# Editing a minibinder against a stress-response A/B barrel protein

The target is a stress-response A/B barrel domain-containing protein from Bacteroidota, possibly just one domain of it: MNTSASPALFVHHVLFYMPAGASAADKAMLLEGLQKLARIPSIKLAHIGTPAQTSREVIERTYAYSWLCLFDNAEQEADYQQHPIHDAFRQHYAAYWEKVVIYDALGPVMS

The starting design is a 91-residue minibinder: QSARERIRRRKFEEALRSIDELARRDPSLARAAREAARLVRELYEVFEASGGRHDDEYWAAAYRLVDHLFRNPALLSDAVRRFLGALAPKV

Modelled complex:
């Protein structure tokens, strides 16, 4: 069995928050930006999501988009952060969020 | 003065110029443009005073500017967009 195909990854997870009353057009602009950002080659897997229809009190549901990336390691995440596409993303789309929350995780712990 | 500081200064100045130009072309924007310019200055000053930190004062100033631009989309010029990008954290 080739376990190297499944092993620990660097997880980079960003929650983007938009002002109350953000329009569908504003949301579409940020989505467009995230779709371009997803093209950075060092990203192993990208997922762009919205809050799921779950309601337990501990669930954070007030963000506009969840941006979840998997990288092979921290070096690949650093490459993503310095990539020209990432610079362009900030330059063109930073006006479309009011707050971000970021969770970076290295794992799995029991490798 | 680092190259990054010079770039941020230029983006700040371009943002203010673009707001002024928009107000001159459309006087109905004058009040909203004055407020946008004030908020741009506040964000720039807070960010530079901290040495480029994304602390509570940065987010409070950024929140006020972004909220104002959402309410006044005509003021979201390319220059204002690039200014926000120059100060934004890596994501």
């Amino acid at each position: 069995m080739n376990t190297s195909a499944s092993p620990a990854l660097f997880v980079h997870h960003v929650l983007f928050y938009m002002p109350a009353g953000a329009s569908a057009a504003d949301k579409a602009m940020l989505l467009e930006g995230l779709q371009k950002l997803a093209r950075i080659p060092s990203i192993k897997l990208a997922h762009i999501g919205t809050p799921a229809q779950t309601s337990r009190e501990v669930i954070e549901r007030t963000y506009a988009y969840s941006w979840l990336c998997l990288f092979d390691n921290a070096e690949q995440e650093a490459d993503y952060q310095q990539h020209p596409i990432h610079d362009a993303f900030r330059q063109h789309y930073a006006a479309y969020w009011e707050k971000v929350v970021i969770y970076d995780a290295l794992g799995p712990v029991m490798s | 003065q680092s190259a990054r500081e010079r770039i941020r200064r230029r983006k700040f100045e371009e943002a203010l110029r673009s707001i002024d130009e928009l107000a001159r072309r459309d006087p109905s924007l004058a009040r909203a443009a004055r407020e946008a310019a004030r908020l741009v200055r506040e964000l720039y000053e807070v960010f530079e005073a901290s040495g480029g930190r994304h602390d509570d004062e940065y987010w409070a100033a950024a929140y006020r500017l972004v909220d104002h631009l959402f309410r006044n989309p005509a003021l979201l010029s390319d220059a204002v967009r690039r200014f926000l990008g120059a100060l934004a954290p890596k994501v």

The site on the target takes in strand residues (His12, Phe16, Glu98 to Val100), helical residues (Tyr80, Gln81, His86 and much of Phe89 to Tyr96) and loops around Pro19 and Trp97. The binder meets it with its third and fourth helices, the loop between them and its C-terminal tail.

All structures and binding effects here are computed predictions, not experimental measurements. Each candidate is made from the best design so far and compared with it.

## Candidate 1: F70S

Q: The binder's Phe70, in helix 3, lies against the target's Met18, Pro19, Ala22, Asp26 and Tyr96. What happens with a small serine there?

A: The edit is predicted to be strongly advantageous and is carried forward. Ser70 keeps only Pro19, but the binder's Val66 gains the target's Ala95 and Trp97, and its Leu76 gains Tyr96. The bulky ring may have been keeping these neighbours from settling in.

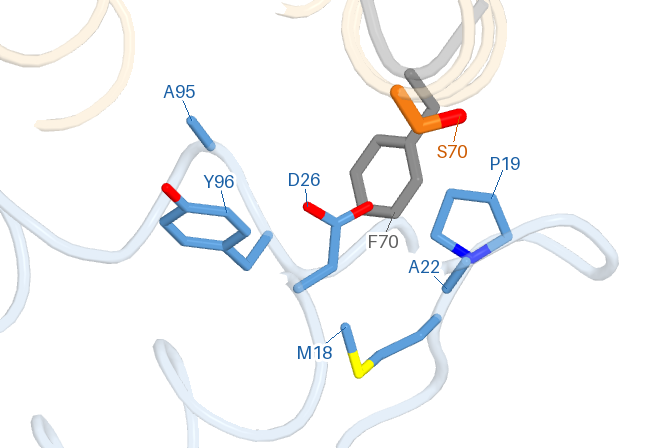
F70S near the target's Pro19, Ala22 and Tyr96, with the old side chain gray, the new one orange and target residues blue. In every panel, a dashed line is a polar contact in that particular model; the text follows the consensus of the predictions, so the two can differ.

## Candidate 2: K90V

Q: In the binder's tail, Lys90 rests on the target's Gln81 and His86. How does valine compare?

A: It gives a poorer predicted binder and is dropped. Valine touches the same residues, so the contacts don't explain the loss. A long, polar side chain may suit these polar neighbours better.

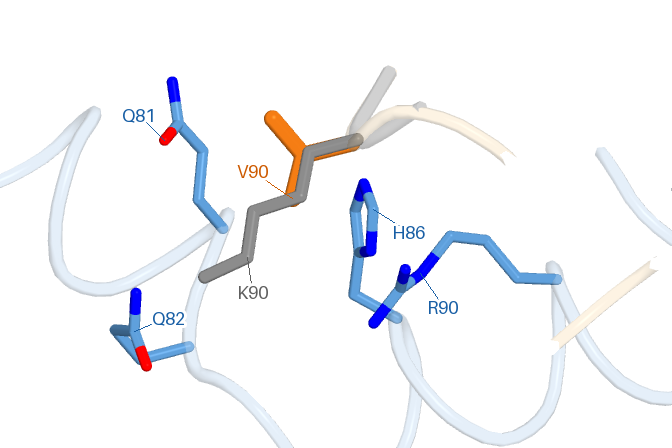
K90V beside the target's Gln81 and His86.

## Candidate 3: W59L

Q: The binder's Trp59, in helix 3, covers the target's Glu98, Lys99 and Val100. What does leucine do here?

A: Leucine is predicted to be tolerated, with no gain, so tryptophan stays. Leu59 only grazes Lys99, suggesting that the ring's broad contact contributes little.

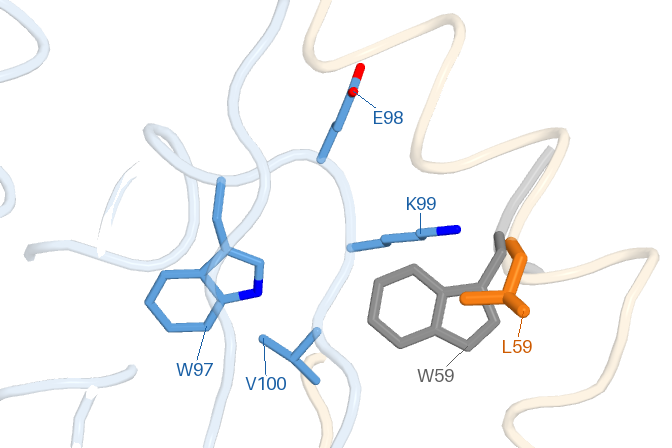
W59L by the target's Glu98, Lys99 and Val100.

## Candidate 4: K90M and V91M

Q: The binder's Lys90 leans on the target's Gln81 and His86. Its terminal Val91 sits against the target's Phe16, Phe89 and Val100, hydrogen bonding through its backbone to His12, Tyr80 and His86. What if both become methionine?

A: The pair is predicted to be severely damaging and is discarded. Met90 trades the target's His86 for Arg90, while Met91 keeps valine's partners and adds Gln81 and Trp97. Methionine might crowd the terminal pocket, but neither edit can be singled out.

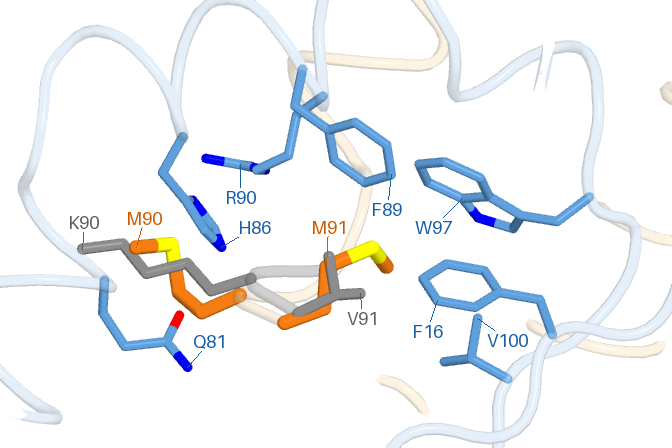
V91M and K90M among the target's Phe16, Gln81, His86, Phe89 and Val100.

## Candidate 5: P89M

Q: Pro89, in the binder's tail, only brushes the target's Arg90 and Val100. How does a longer, flexible methionine fare?

A: It is a much poorer predicted binder, with no reliable pose, and proline stays. Proline restricts the backbone, so its role may be to shape the tail.

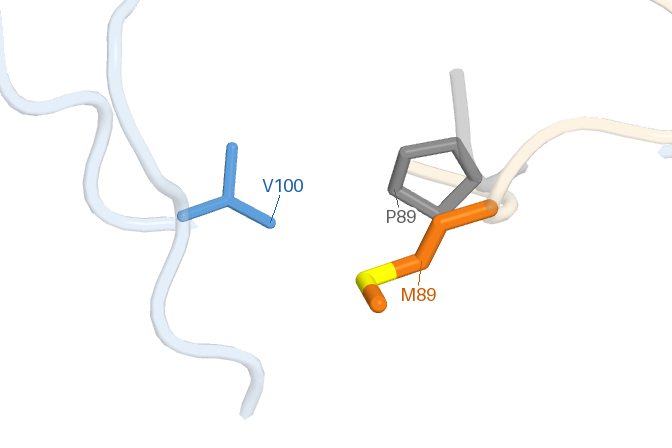
P89M near the target's Val100.

## Candidate 6: Y63N and P89Y

Q: The binder's Tyr63, in helix 3, lies on the target's Glu98, and its Pro89 skims Arg90 and Val100. What follows from asparagine and tyrosine, respectively?

A: Predicted binding falls sharply, the binder's placement becomes uncertain, and both edits are dropped. Given candidate 5, losing proline could be enough, which leaves the effect of Y63N unknown.

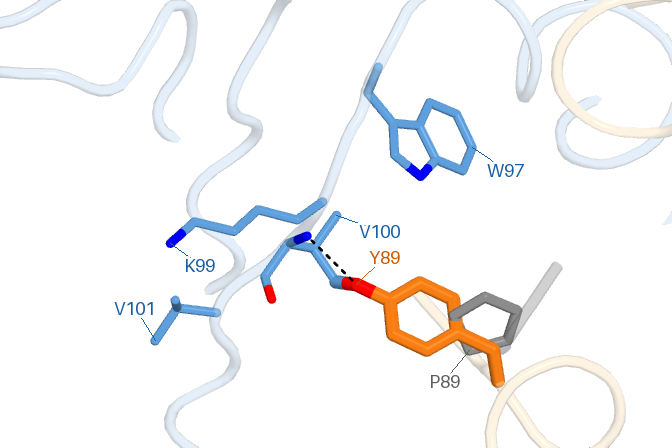
P89Y with the target's Trp97, Lys99, Val100 and Val101.

## Candidate 7: R82K

Q: Arg82, in the binder's helix 4, makes slight contact with the target's Gln91. Does lysine change anything?

A: The swap is predicted to be neutral and is not kept. Lysine preserves both the positive charge and the glancing contact, as fits a peripheral position.

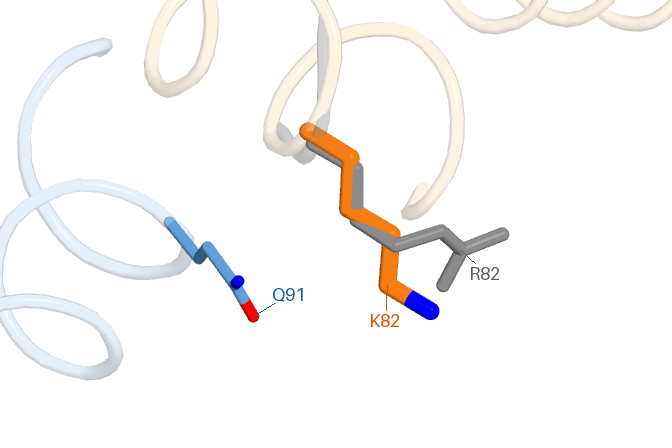
R82K near the target's Gln91.

## Candidate 8: L76S and P89A

Q: The binder's loop residue Leu76 rests on the target's Ala95 and Tyr96, while its Pro89 lightly meets Arg90 and Val100. What if they become serine and alanine?

A: Together they are predicted to be highly damaging, and neither is retained. No dependable pose emerges. Losing leucine's hydrophobic contact, proline's rigidity or both could be responsible.

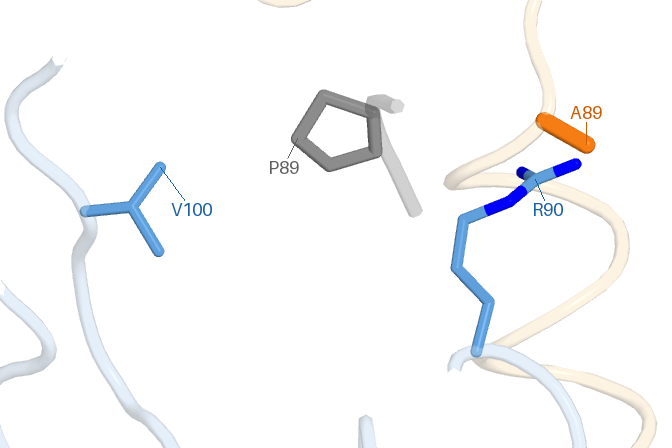
P89A by the target's Arg90 and Val100, with the variant laid onto the earlier design's pose.

## Candidate 9: A88D

Q: Ala88, in the binder's tail, hydrogen bonds through its backbone to the target's Arg90. How does a negatively charged aspartate fare near that arginine?

A: The result is a far poorer predicted binder without a trustworthy pose, so alanine remains. Despite the complementary charge, the spot may be too tight or too sheltered from water for a larger, polar group.

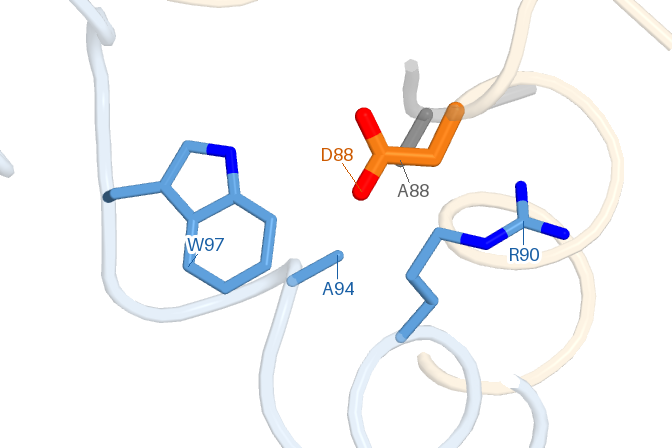
A88D near the target's Arg90, Ala94 and Trp97, with the variant laid onto the earlier design's pose.

## Candidate 10: R81K

Q: The binder's Arg81, in helix 4, hydrogen bonds to the target's His92 backbone and to Tyr96, which it also lies against. What does lysine do?

A: R81K is predicted to be advantageous and joins F70S in the best design so far. Lys81 has only light contact with the target's Gln91, His92, Ala95 and Tyr96, and the binder's Gly85 loses a backbone hydrogen bond to Arg90. These losses don't account for the gain, though the slimmer side chain may be easier to fit.

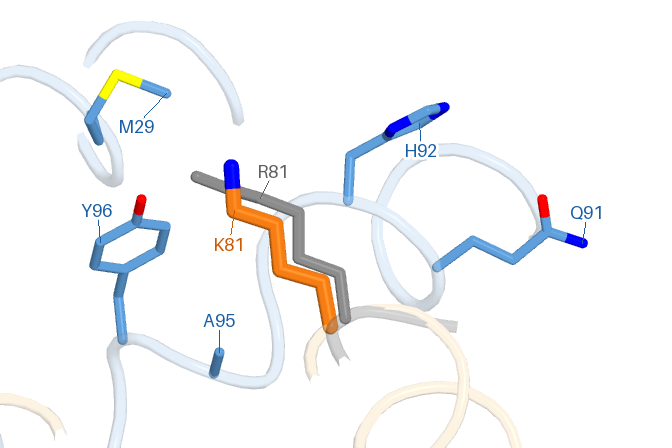
R81K beside the target's Gln91, His92, Ala95 and Tyr96.

## Candidate 11: S70T

Q: The binder's Ser70 touches the target's Pro19. What difference does threonine's extra methyl group make?

A: It is predicted to be tolerated, without benefit, and serine stays. Thr70 adds the target's Gly21, while the binder's Val66 loses Ala95 and Trp97. Since predicted binding holds without those Val66 contacts, they probably aren't the whole explanation for candidate 1.

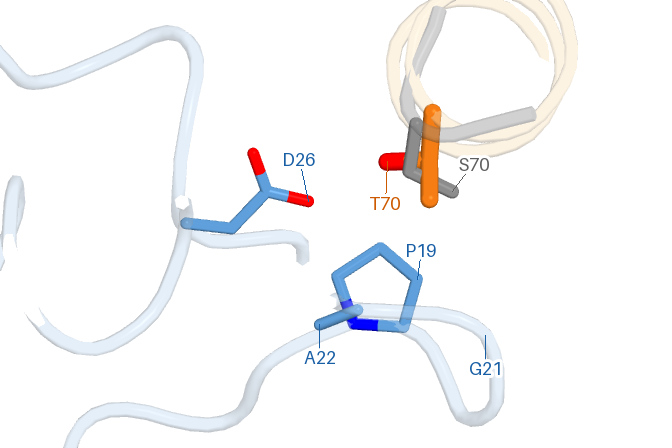
S70T near the target's Pro19 and Gly21.

## Candidate 12: L76Y

Q: The binder's Leu76 sits on the target's Ala95 and Tyr96. How does an aromatic tyrosine compare?

A: Tyrosine makes a much poorer predicted binder and is set aside. It keeps only Ala95, and helix 3 changes partners: the binder's Tyr63 swaps the target's Glu98 for Pro19, and its Val66 loses Pro19 and Trp97. The larger ring seems to push the binder out of position.

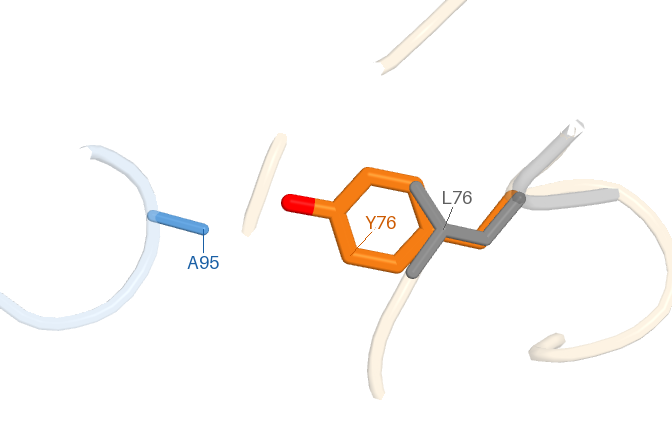
L76Y by the target's Ala95, with the old binder laid onto the new pose.

## Candidate 13: D67G and L84K

Q: The binder's Asp67, in helix 3, grazes the target's Pro19, and its Leu84, in helix 4, rests on Ala95. What happens with glycine and lysine, respectively?

A: This is a better predicted binder, and both edits are carried forward. Gly67 still just grazes Pro19. Lys84 lies along the target's Ala94 and Ala95 and hydrogen bonds to the backbone of Ala94 and Trp97. The binder's Val91 also trades Trp97 for Val14, and its Leu76 loses Ala95.

Lysine's amine plausibly suits the carbonyls exposed where the target's helix ends, but its effect isn't separated from that of D67G.

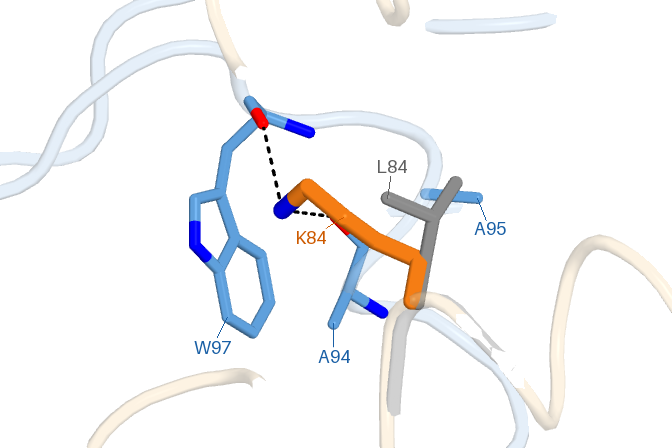
L84K with the target's Ala94, Ala95 and Trp97.

## Candidate 14: P89V

Q: The binder's Pro89 has only faint contact with the target's Arg90 and Val100. What about valine, which is close to it in size?

A: P89V is predicted to be very damaging, leaves no convincing pose and is dropped. Matching the size isn't enough, which again points to proline's hold on the backbone.

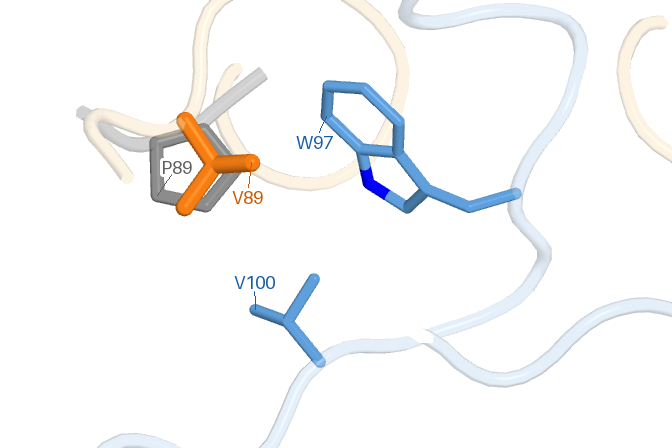
P89V near the target's Trp97 and Val100.

## Candidate 15: W59V and K84I

Q: The binder's Trp59 spans the target's Glu98 to Val100, and its Lys84 hydrogen bonds to the backbone of Ala94 and Trp97. How do valine and isoleucine fare in their places?

A: They yield a poorer predicted binder and are not adopted. Val59 barely reaches Glu98 and Lys99, and the binder's Val91 loses the target's Val14. Ile84 touches Ala94 and Ala95, but its side chain cannot hydrogen bond. Because W59L was tolerated, K84I is the likelier cause, though it isn't tested alone.

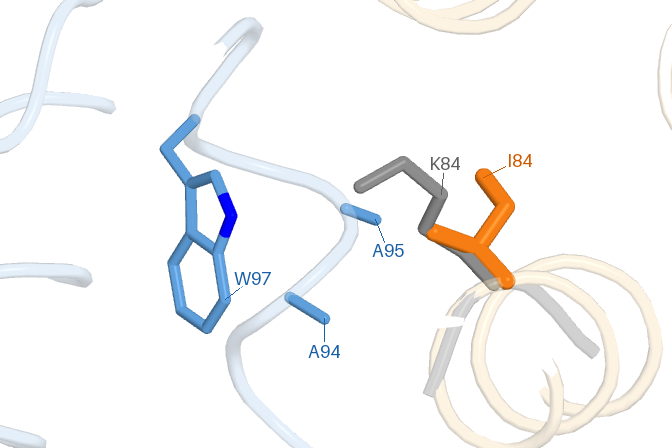
K84I with the target's Ala94, Ala95 and Trp97.

## Candidate 16: A88S

Q: The backbone of the binder's Ala88 hydrogen bonds to the target's Arg90. What does adding a hydroxyl, as serine, do?

A: Even this small edit is predicted to be strongly damaging, so alanine stays. The hydrogen bond survives, leaving no clear explanation in the contacts. Together with A88D, it suggests a spot intolerant of added size or polarity.

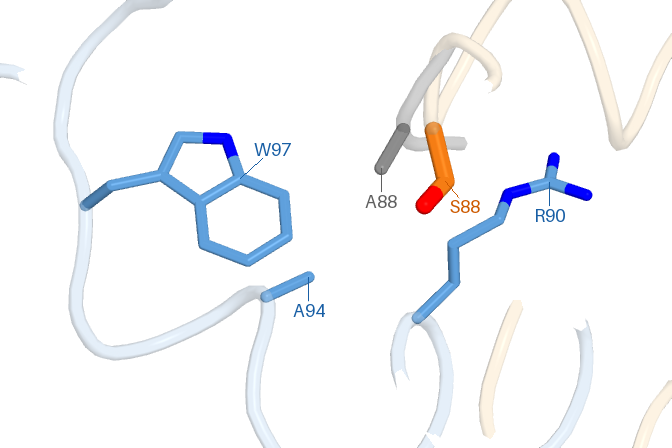
A88S near the target's Arg90, Ala94 and Trp97.

## Candidate 17: K90R

Q: The binder's Lys90 now hydrogen bonds to the target's Gln81 backbone and lies against Gln81 and His86. How does arginine compare?

A: Arginine is predicted to be tolerated but no better, and lysine remains. The new side chain keeps Gln81, loses His86 and forms a salt bridge with the target's Asp87. It also approaches the target's own Arg90, so attraction and repulsion may cancel.

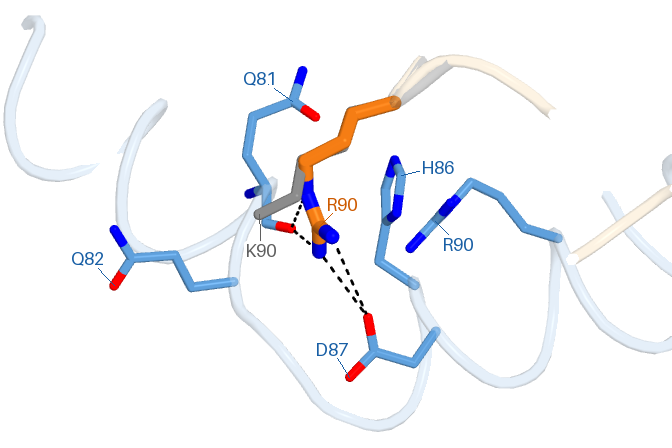
K90R among the target's Gln81, His86, Asp87 and Arg90.

## The final design

The overall best is candidate 13, carrying D67G, F70S, R81K and L84K: QSARERIRRRKFEEALRSIDELARRDPSLARAAREAARLVRELYEVFEASGGRHDDEYWAAAYRLVGHLSRNPALLSDAVKRFKGALAPKV

It is a far better predicted binder than the start, and its interface is modelled with confidence.

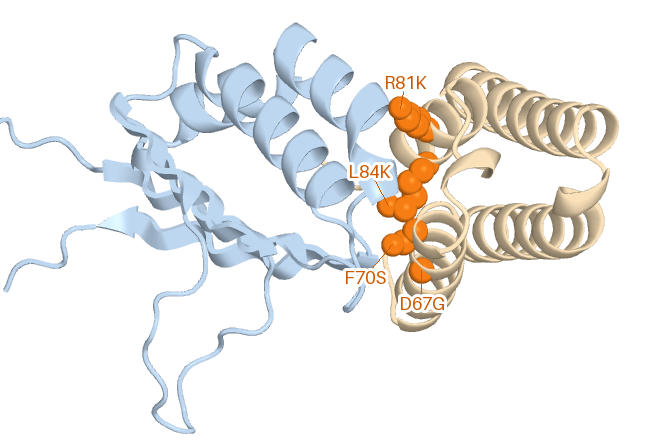
The final complex, with the target pale blue, the binder pale orange and side chains that differ from the start as orange spheres.

## What this target wants

The predictions favor keeping the binder's tail as it is. Val91 fits against the target's Val14, Phe16, Phe89 and Val100, with backbone hydrogen bonds to His12, Tyr80 and His86. Before it, they favor a long, positive side chain at binder position 90, proline at 89 and alanine at 88.

On the binder's helices, they favor a small residue at 70, facing the target's Pro19, and lysine over arginine at 81, by Tyr96. Lysine at 84, reaching the backbone of the target's Ala94 and Trp97, also looks useful, though it arrived with Gly67. The binder's Tyr63, Val66 and Leu76 supply packing around the target's Pro19 and Ala95 to Glu98, while positions 59 and 82 appear more forgiving.

The predictions argue against phenylalanine at binder position 70, tyrosine at 76, aspartate or serine at 88, valine at 90, paired methionines at 90 and 91, and replacing Pro89, however little of the target it touches.